Student: The target is an ImmA/IrrE family metallo-endopeptidase from Bifidobacterium.

Target sequence: MGYEDLLAEALRLGVKVRERELSPGRCGCYYAPGRLIIIDETLPDFARRCTLVHELVHARHHDRGCGTTYGAKAERRARRETALRLINPTEYAIAERMYEGDSFLIAQALDVTVQVVEDYKEMLHDSVAV

Starting nanobody: EVQLVESGGGLVQPGGSLTLSCAASGFTVSDYAMAWYRQAPGKKRELVAAILRSGKTLYMDSVKGRFTISRDNAKNSVYLQMNSLRAEDTAVYYCARFSDDEEDLLSWGQGTLVTVSS

This is the structural model for those sequences.
Amino acid sequence: MGYEDLLAEALRLGVKVRERELSPGRCGCYYAPGRLIIIDETLPDFARRCTLVHELVHARHHDRGCGTTYGAKAERRARRETALRLINPTEYAIAERMYEGDSFLIAQALDVTVQVVEDYKEMLHDSVAV
Amino acid sequence: EVQLVESGGGLVQPGGSLTLSCAASGFTVSDYAMAWYRQAPGKKRELVAAILRSGKTLYMDSVKGRFTISRDNAKNSVYLQMNSLRAEDTAVYYCARFSDDEEDLLSWGQGTLVTVSS
């Protein structure tokens, strides 16, 4: 799944994508009124790809702004959907076995952010019946 | 019919090098995660190196820096370049393809023997 394919997806959704420098600690955002995704231009390629997938989830669900209780639920959903989209279960299993669950090494192997790996792990734990 | 044919094994001195080849047919190697496993006498088969669909490579600690997995999509083949070989690298080496449907349904080759001995 390449960055250009994600840009084509944004176009099909009627969503504009701009890259610009954002505040430290902020990788991207989705501005619903303008149907605009902003990606931090300083991110490395793999992180830009992960961020764009994340913001596209918000755009598909028509999520509104950040910092609300509803925004928190939307953010959790976006993290889960991002992880499911970016991580192939078979390749995750290979990387997890090879690196004994080390999220940093797994993230390097799968070409995703550590956060995406951690979100995927959380989903696996949440799906286990207790 | 999925087939994986390993070749390139043999007898080599410690510190030597070998290149293992895996010729694949019945599928396109770049559509799957591919790997090399090895099995020494009396030991469990272990994952040595993998190449993911993206081309990213993974290595077990004991071979990292000495072994290189690669693929040639035009020849539909996977390779394992083994350098700085040690006695503990002695094993039968197997090429494997991972199935997205079920992990237990790995496709395996027949194996090629690598012996590292003085």
């Amino acid at each position: 799944m390449g960055y250009e394919d994600l840009l084509a997806e944004a176009l099909r959704l009627g969503v504009k994508v701009r890259e610009r420098e954002l505040s430290p600690g902020r990788c991207g955002c989705y501005y619903a009124p303008g149907r605009l995704i902003i990606i931090d231009e300083t991110l490395p390629d793999f992180a830009r790809r992960c961020t764009l997938v994340h913001e596209l989830v918000h755009a598909r669900h028509h999520d509104r702004g950040c910092g609300t209780t509803y925004g928190a639920k939307a953010e959790r959903r976006a993290r889960r959907e991002t992880a499911l989209r970016l991580i192939n279960p078979t390749e995750y299993a290979i990387a997890e076995r090879m690196y004994e669950g080390d999220s940093f090494l797994i993230a390097q192997a799968l070409d995703v952010t550590v956060q995406v790996v951690e979100d995927y792990k959380e989903m696996l734990h949440d799906s286990v019946a207790v | 019919e999925v087939q994986l044919v390993e070749s390139g094994g043999g007898l080599v001195q410690p510190g030597g090098s070998l290149t293992l080849s895996c010729a694949a047919s019945g599928f396109t190697v770049s559509d799957y995660a591919m790997a090399w496993y090895r099995q020494a006498p009396g030991k469990k088969r272990e994952l040595v190196a993998a190449i993911l669909r993206s081309g990213k490579t993974l290595y077990m600690d004991s071979v990292k820096g000495r072994f290189t997995i690669s693929r040639d999509n035009a020849k539909n083949s996977v390779y394992l370049q083994m350098n700085s070989l040690r006695a503990e690298d002695t094993a039968v080496y197997y090429c494997a393809r991972f199935s997205d449907d079920e992990e237990d349904l790995l496709s395996w080759g027949q194996g090629t023997l690598v012996t590292v001995s003085s």

Tutor: All the structures and binding effects here come from computation, not measurement.

Student: Numbering each chain sequentially, what does K56I/Y59F do in the binder's CDR2?

Tutor: The modelled interface deteriorates. Lys56 rests against target Ala109, whereas Ile56 only grazes it. Phe59 gains a backbone hydrogen bond to target Tyr99, but binder Arg53 loses its salt bridge and backbone hydrogen bond to target Glu91, which bonds to binder Ser54 instead. The losses apparently outweigh the gains, and the starting design stays.

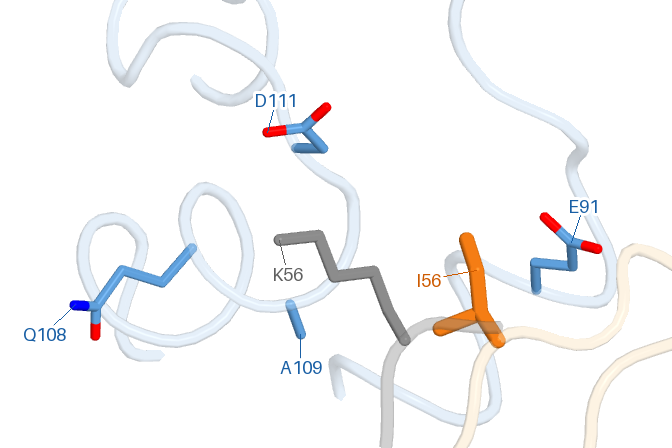
K56I near target Glu91, Gln108, Ala109 and Asp111, with the old side chain gray, the new one orange and target residues blue. In every panel, a dashed line is a polar contact in that particular model; the text follows the consensus of the predictions, so the two can differ.

Student: What about A33M/L52N, in CDR1 and CDR2?

Tutor: It is predicted to be very harmful, leaving no reliable binding arrangement. Binder Leu52 lies against target Glu91 and Ile94, which binder Ala33 just reaches. Methionine may crowd that spot, or polar asparagine may cover Ile94 poorly.

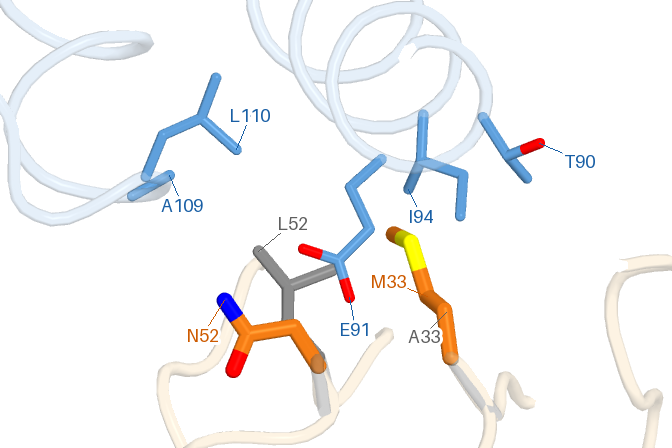
A33M/L52N overlaid on the earlier pose, near target Glu91, Ile94 and Ala109.

Student: And T57I alone, in CDR2?

Tutor: The prediction is harmless but no better, so it is not kept. Neither side chain holds a lasting contact with the target. Binder Ser54 again replaces Arg53 in bonding to target Glu91, so that exchange alone probably does not explain the first trial.

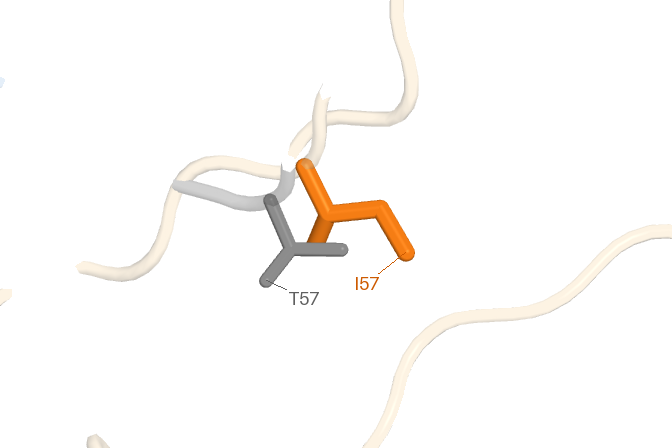
T57I, with no target residue close enough to draw.

Student: How does Y59M/D100L fare?

Tutor: The modelled interface deteriorates sharply, and the binder cannot be placed with confidence. Beforehand, its Tyr59 only brushes target Met98 and Tyr99, and its Asp100, in CDR3, skims target Asn88 and Thr90. Such faint contacts do not explain the loss.

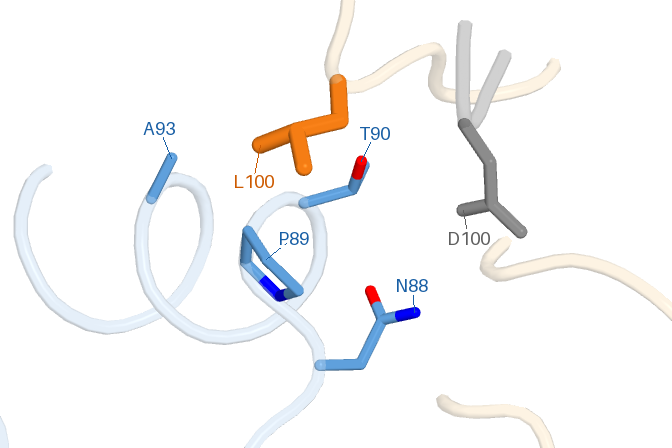
D100L overlaid on the earlier pose, near target Asn88, Pro89, Thr90 and Ala93.

Student: What happens with A33P?

Tutor: The modelled interface improves, making this the best design so far. Where alanine hardly reaches target Glu91 and Ile94, Pro33 nestles against both, and binder Asp100 gains a hydrogen bond to target Asn88. Proline's compact nonpolar ring plausibly fills a small gap, and may also stiffen CDR1.

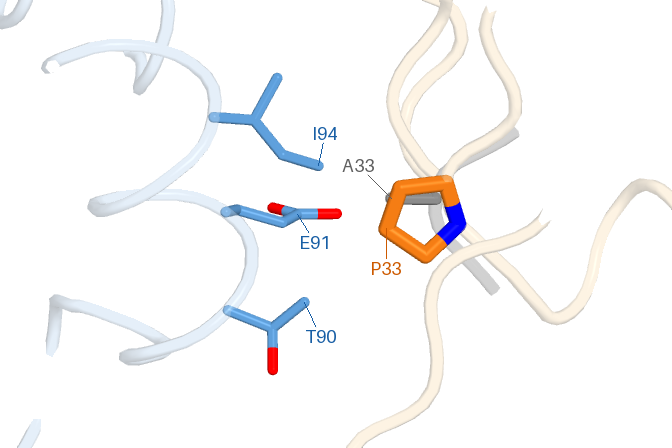
A33P beside target Thr90, Glu91 and Ile94.

Student: With Pro33 in place, what does K56Y/D100L do?

Tutor: It is predicted to be helpful, and both substitutions carry forward. Lys56 has only glancing contacts in this background, while Tyr56 lies against target Gln108 and Ala109 and hydrogen-bonds to target Tyr99. A broad ring with a polar tip seems suited to that mixed surface. Leu100 bonds to target Asn88 and Thr90, as Asp100 does, but through its backbone, so the acid is not needed to reach them. Neither substitution can take sole credit.

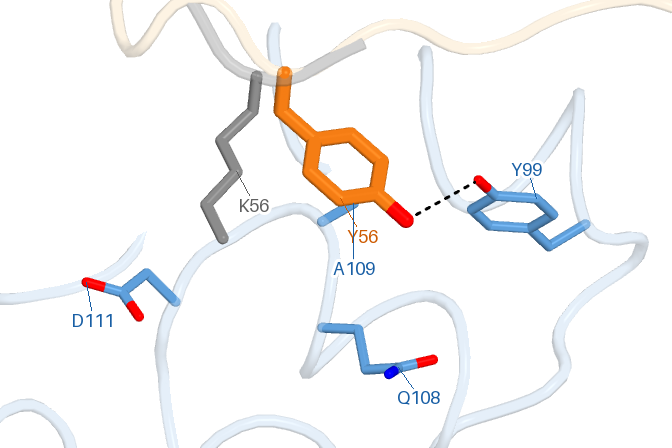
K56Y beside target Tyr99, Gln108, Ala109 and Asp111.

Student: Suppose we then make Y56K/F98Y?

Tutor: The modelled interface deteriorates, so the pair is dropped. Lys56 contacts target Ala109 and Asp111, but gives up the ring's contact with target Gln108 and the hydrogen bond to target Tyr99. In CDR3, Tyr98 covers target Thr90 and Ile94 just as Phe98 does, which makes position 56 the likelier cause.

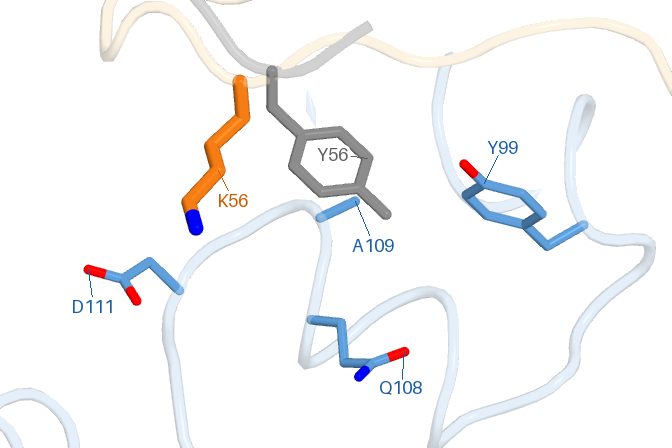
Y56K beside target Tyr99, Gln108, Ala109 and Asp111.

Student: L58W/F98I keeps both positions hydrophobic. What is the result?

Tutor: It is predicted to be strongly harmful, with no dependable placement of the binder. Its Leu58, in CDR2, sits among target Ala95, Met98 and Tyr99, where tryptophan may be too bulky. Isoleucine may also fail to replace the Phe98 ring over target Thr90 and Ile94. Hydrophobicity alone does not seem sufficient.

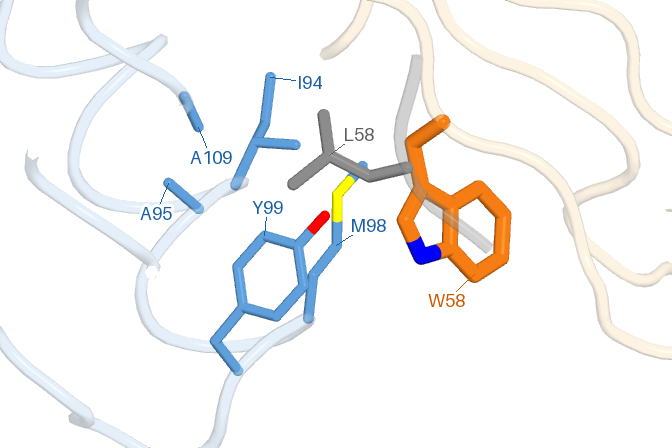
L58W among target Ile94, Ala95, Met98, Tyr99 and Ala109.

Student: And R53Q/L58N, both in CDR2?

Tutor: The modelled interface deteriorates severely, and no clear binding mode emerges. Glutamine lacks the charge behind Arg53's salt bridge to target Glu91, while asparagine brings a polar amide to the largely nonpolar patch under Leu58. Either could be responsible.

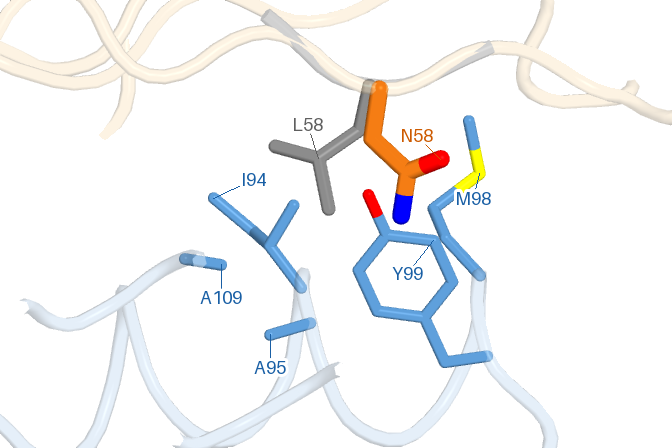
L58N overlaid on the earlier pose, near target Ala95, Met98 and Tyr99.

Student: What comes of L52K/L58M?

Tutor: This too is predicted to be very harmful, leaving the binder's position uncertain. Its Leu52 now touches target Glu91, Ile94 and Ala109. Lysine might in principle pair with the glutamate, but would probably bury charge beside the other two. Flexible methionine may also fit less snugly than Leu58.

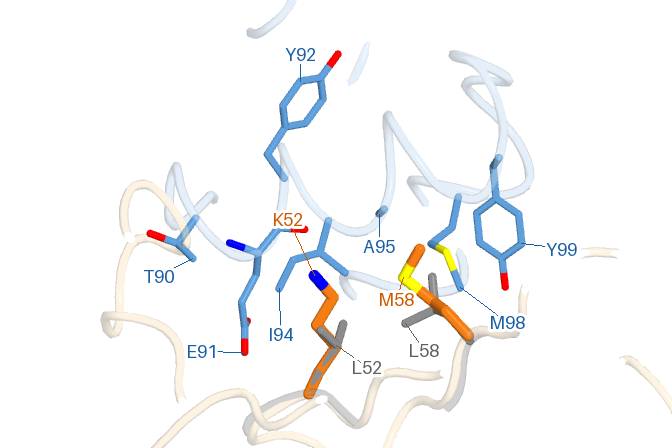
L52K/L58M overlaid on the earlier pose, near target Glu91, Ile94, Met98 and Tyr99.

Student: R53K keeps the positive charge. How does it do?

Tutor: The modelled interface deteriorates greatly. Lys53 retains the backbone hydrogen bond to target Glu91 but loses the salt bridge and packing there. In CDR3, Leu100 also loses its bond to target Asn88, and Glu103 its contact with target Ala93. This lone substitution suggests that arginine's reach and flat guanidinium group matter beyond charge.

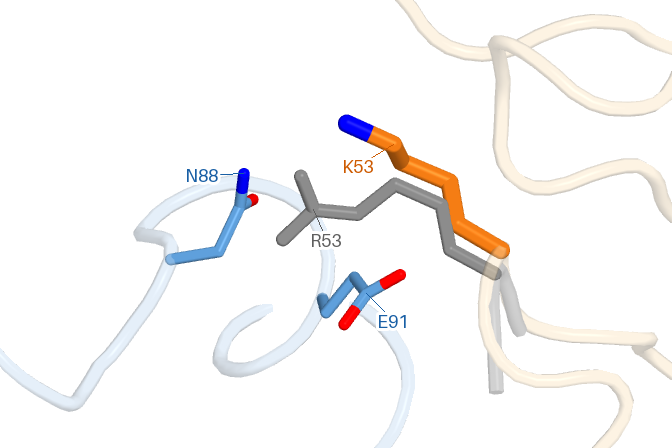
R53K beside target Asn88 and Glu91.

Student: What about F98Y/L100V in CDR3?

Tutor: It is predicted to be harmless, with no real gain, so the best design so far stands. Tyr98 still lies on target Thr90 and Ile94, and Val100 keeps the backbone bonds to target Asn88 and Thr90. That supports suspecting Lys56 in the Y56K/F98Y trial.

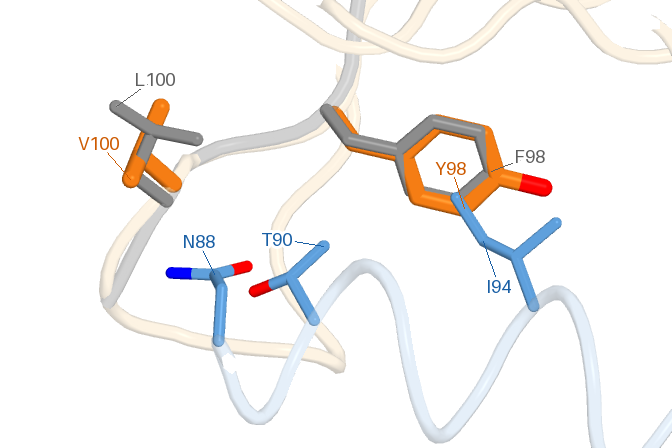
F98Y/L100V beside target Asn88, Thr90 and Ile94.

Student: How does L58E/E103T turn out?

Tutor: The modelled interface deteriorates badly, with no trustworthy arrangement left. Replacing Leu58 with glutamate would press a charge against target Ala95, Met98 and Tyr99, a plausible cost. Threonine could also lose Glu103's contact with target Ala93, so the blame cannot be assigned.

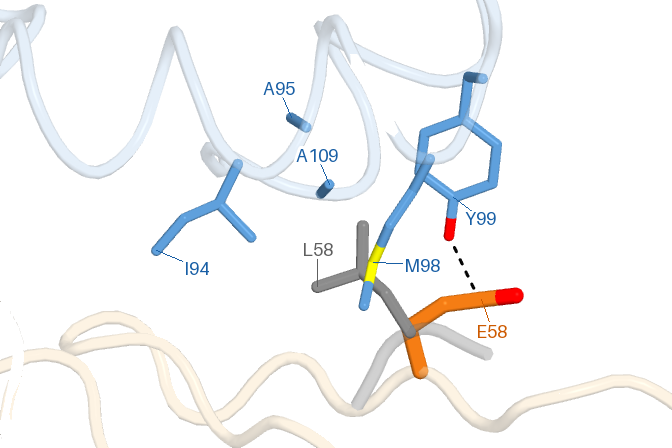
L58E among target Ile94, Ala95, Met98, Tyr99 and Ala109.

Student: And E103K/L105P, in CDR3?

Tutor: The pair is predicted to be helpful and joins the best design so far. Glu103 leans on target Ala93, whereas Lys103 makes a backbone hydrogen bond to target Arg97. Binder Asp104 gains a salt bridge to that arginine, and binder Glu102 a backbone bond to target Thr90. Neither Leu105 nor Pro105 keeps contact with the target. Proline may reshape the loop, or removing one of its several acids may let it settle differently.

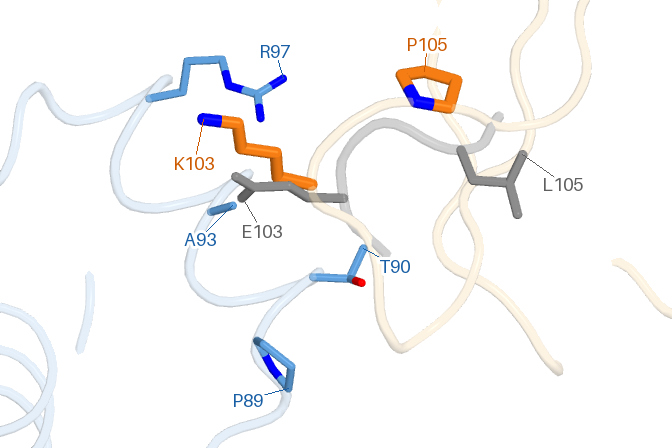
E103K/L105P with target Pro89, Thr90, Ala93 and Arg97.

Student: From there, what does R53Y/Y56N do?

Tutor: The modelled interface deteriorates steeply, and neither is kept. Tyr53 holds only the backbone bond to target Glu91, as Lys53 does. Asn56 hydrogen-bonds to the backbone of target Ala109, but loses the ring's packing there and on target Gln108. The new bond seems poor compensation.

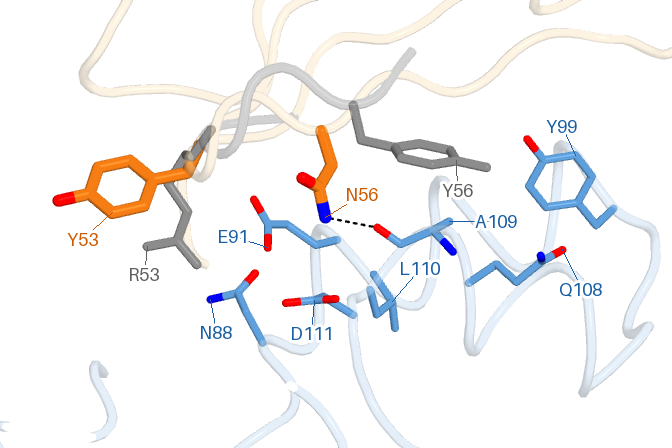
R53Y/Y56N near target Glu91, Tyr99, Gln108 and Ala109.

Student: What is the effect of Y56K/L100S?

Tutor: It is predicted to be highly harmful. Lys56 rests on target Asp111 instead of Gln108 and Ala109, while Ser100 preserves the backbone bonds to target Asn88 and Thr90. Binder Tyr37 loses its hydrogen bond to target Arg97, and binder Arg53 its packing against target Glu91. Losing the ring probably hurts again, though serine may contribute.

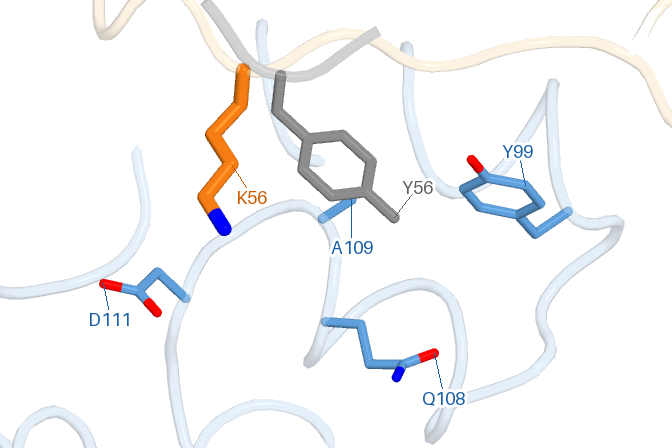
Y56K near target Tyr99, Gln108, Ala109 and Asp111.

Student: Which design is best overall?

Tutor: The one carrying A33P/K56Y/D100L/E103K/L105P. Its modelled interface improves greatly on the start and is predicted with confidence.

Final sequence: EVQLVESGGGLVQPGGSLTLSCAASGFTVSDYPMAWYRQAPGKKRELVAAILRSGYTLYMDSVKGRFTISRDNAKNSVYLQMNSLRAEDTAVYYCARFSLDEKDPLSWGQGTLVTVSS

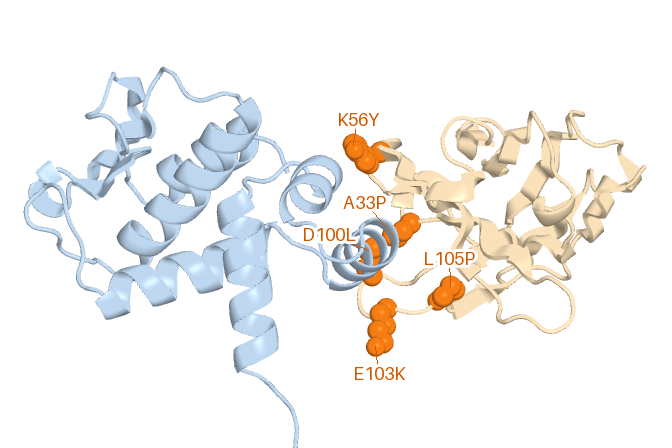
The whole final complex, with the target pale blue, the binder pale orange and side chains that differ from the start as orange spheres.

Student: So what does this target want from a binder?

Tutor: The predictions favor closely fitted nonpolar cover for its helical surface around Ile94, Ala95 and Met98. The binder supplies this with compact Pro33, leucines at 52, 58 and framework position 47, and an aromatic ring at 98. They also favor arginine at binder position 53, facing target Glu91, and tyrosine at 56, against target Gln108 and Ala109.

In CDR3, they favor a backbone that hydrogen-bonds to target Asn88, Thr90 and Arg97, with leucine or valine at 100 and the Lys103 and Pro105 pair. Binder Asp104 and framework Tyr37 give that arginine further polar partners.

They argue against replacing binder Arg53, even with lysine, and against trading Tyr56 for lysine or asparagine. Polar or charged residues at 52 and 58, and extra bulk at 58, also look unfavorable, although the evidence at 52, 56 and 58 comes entirely from paired substitutions.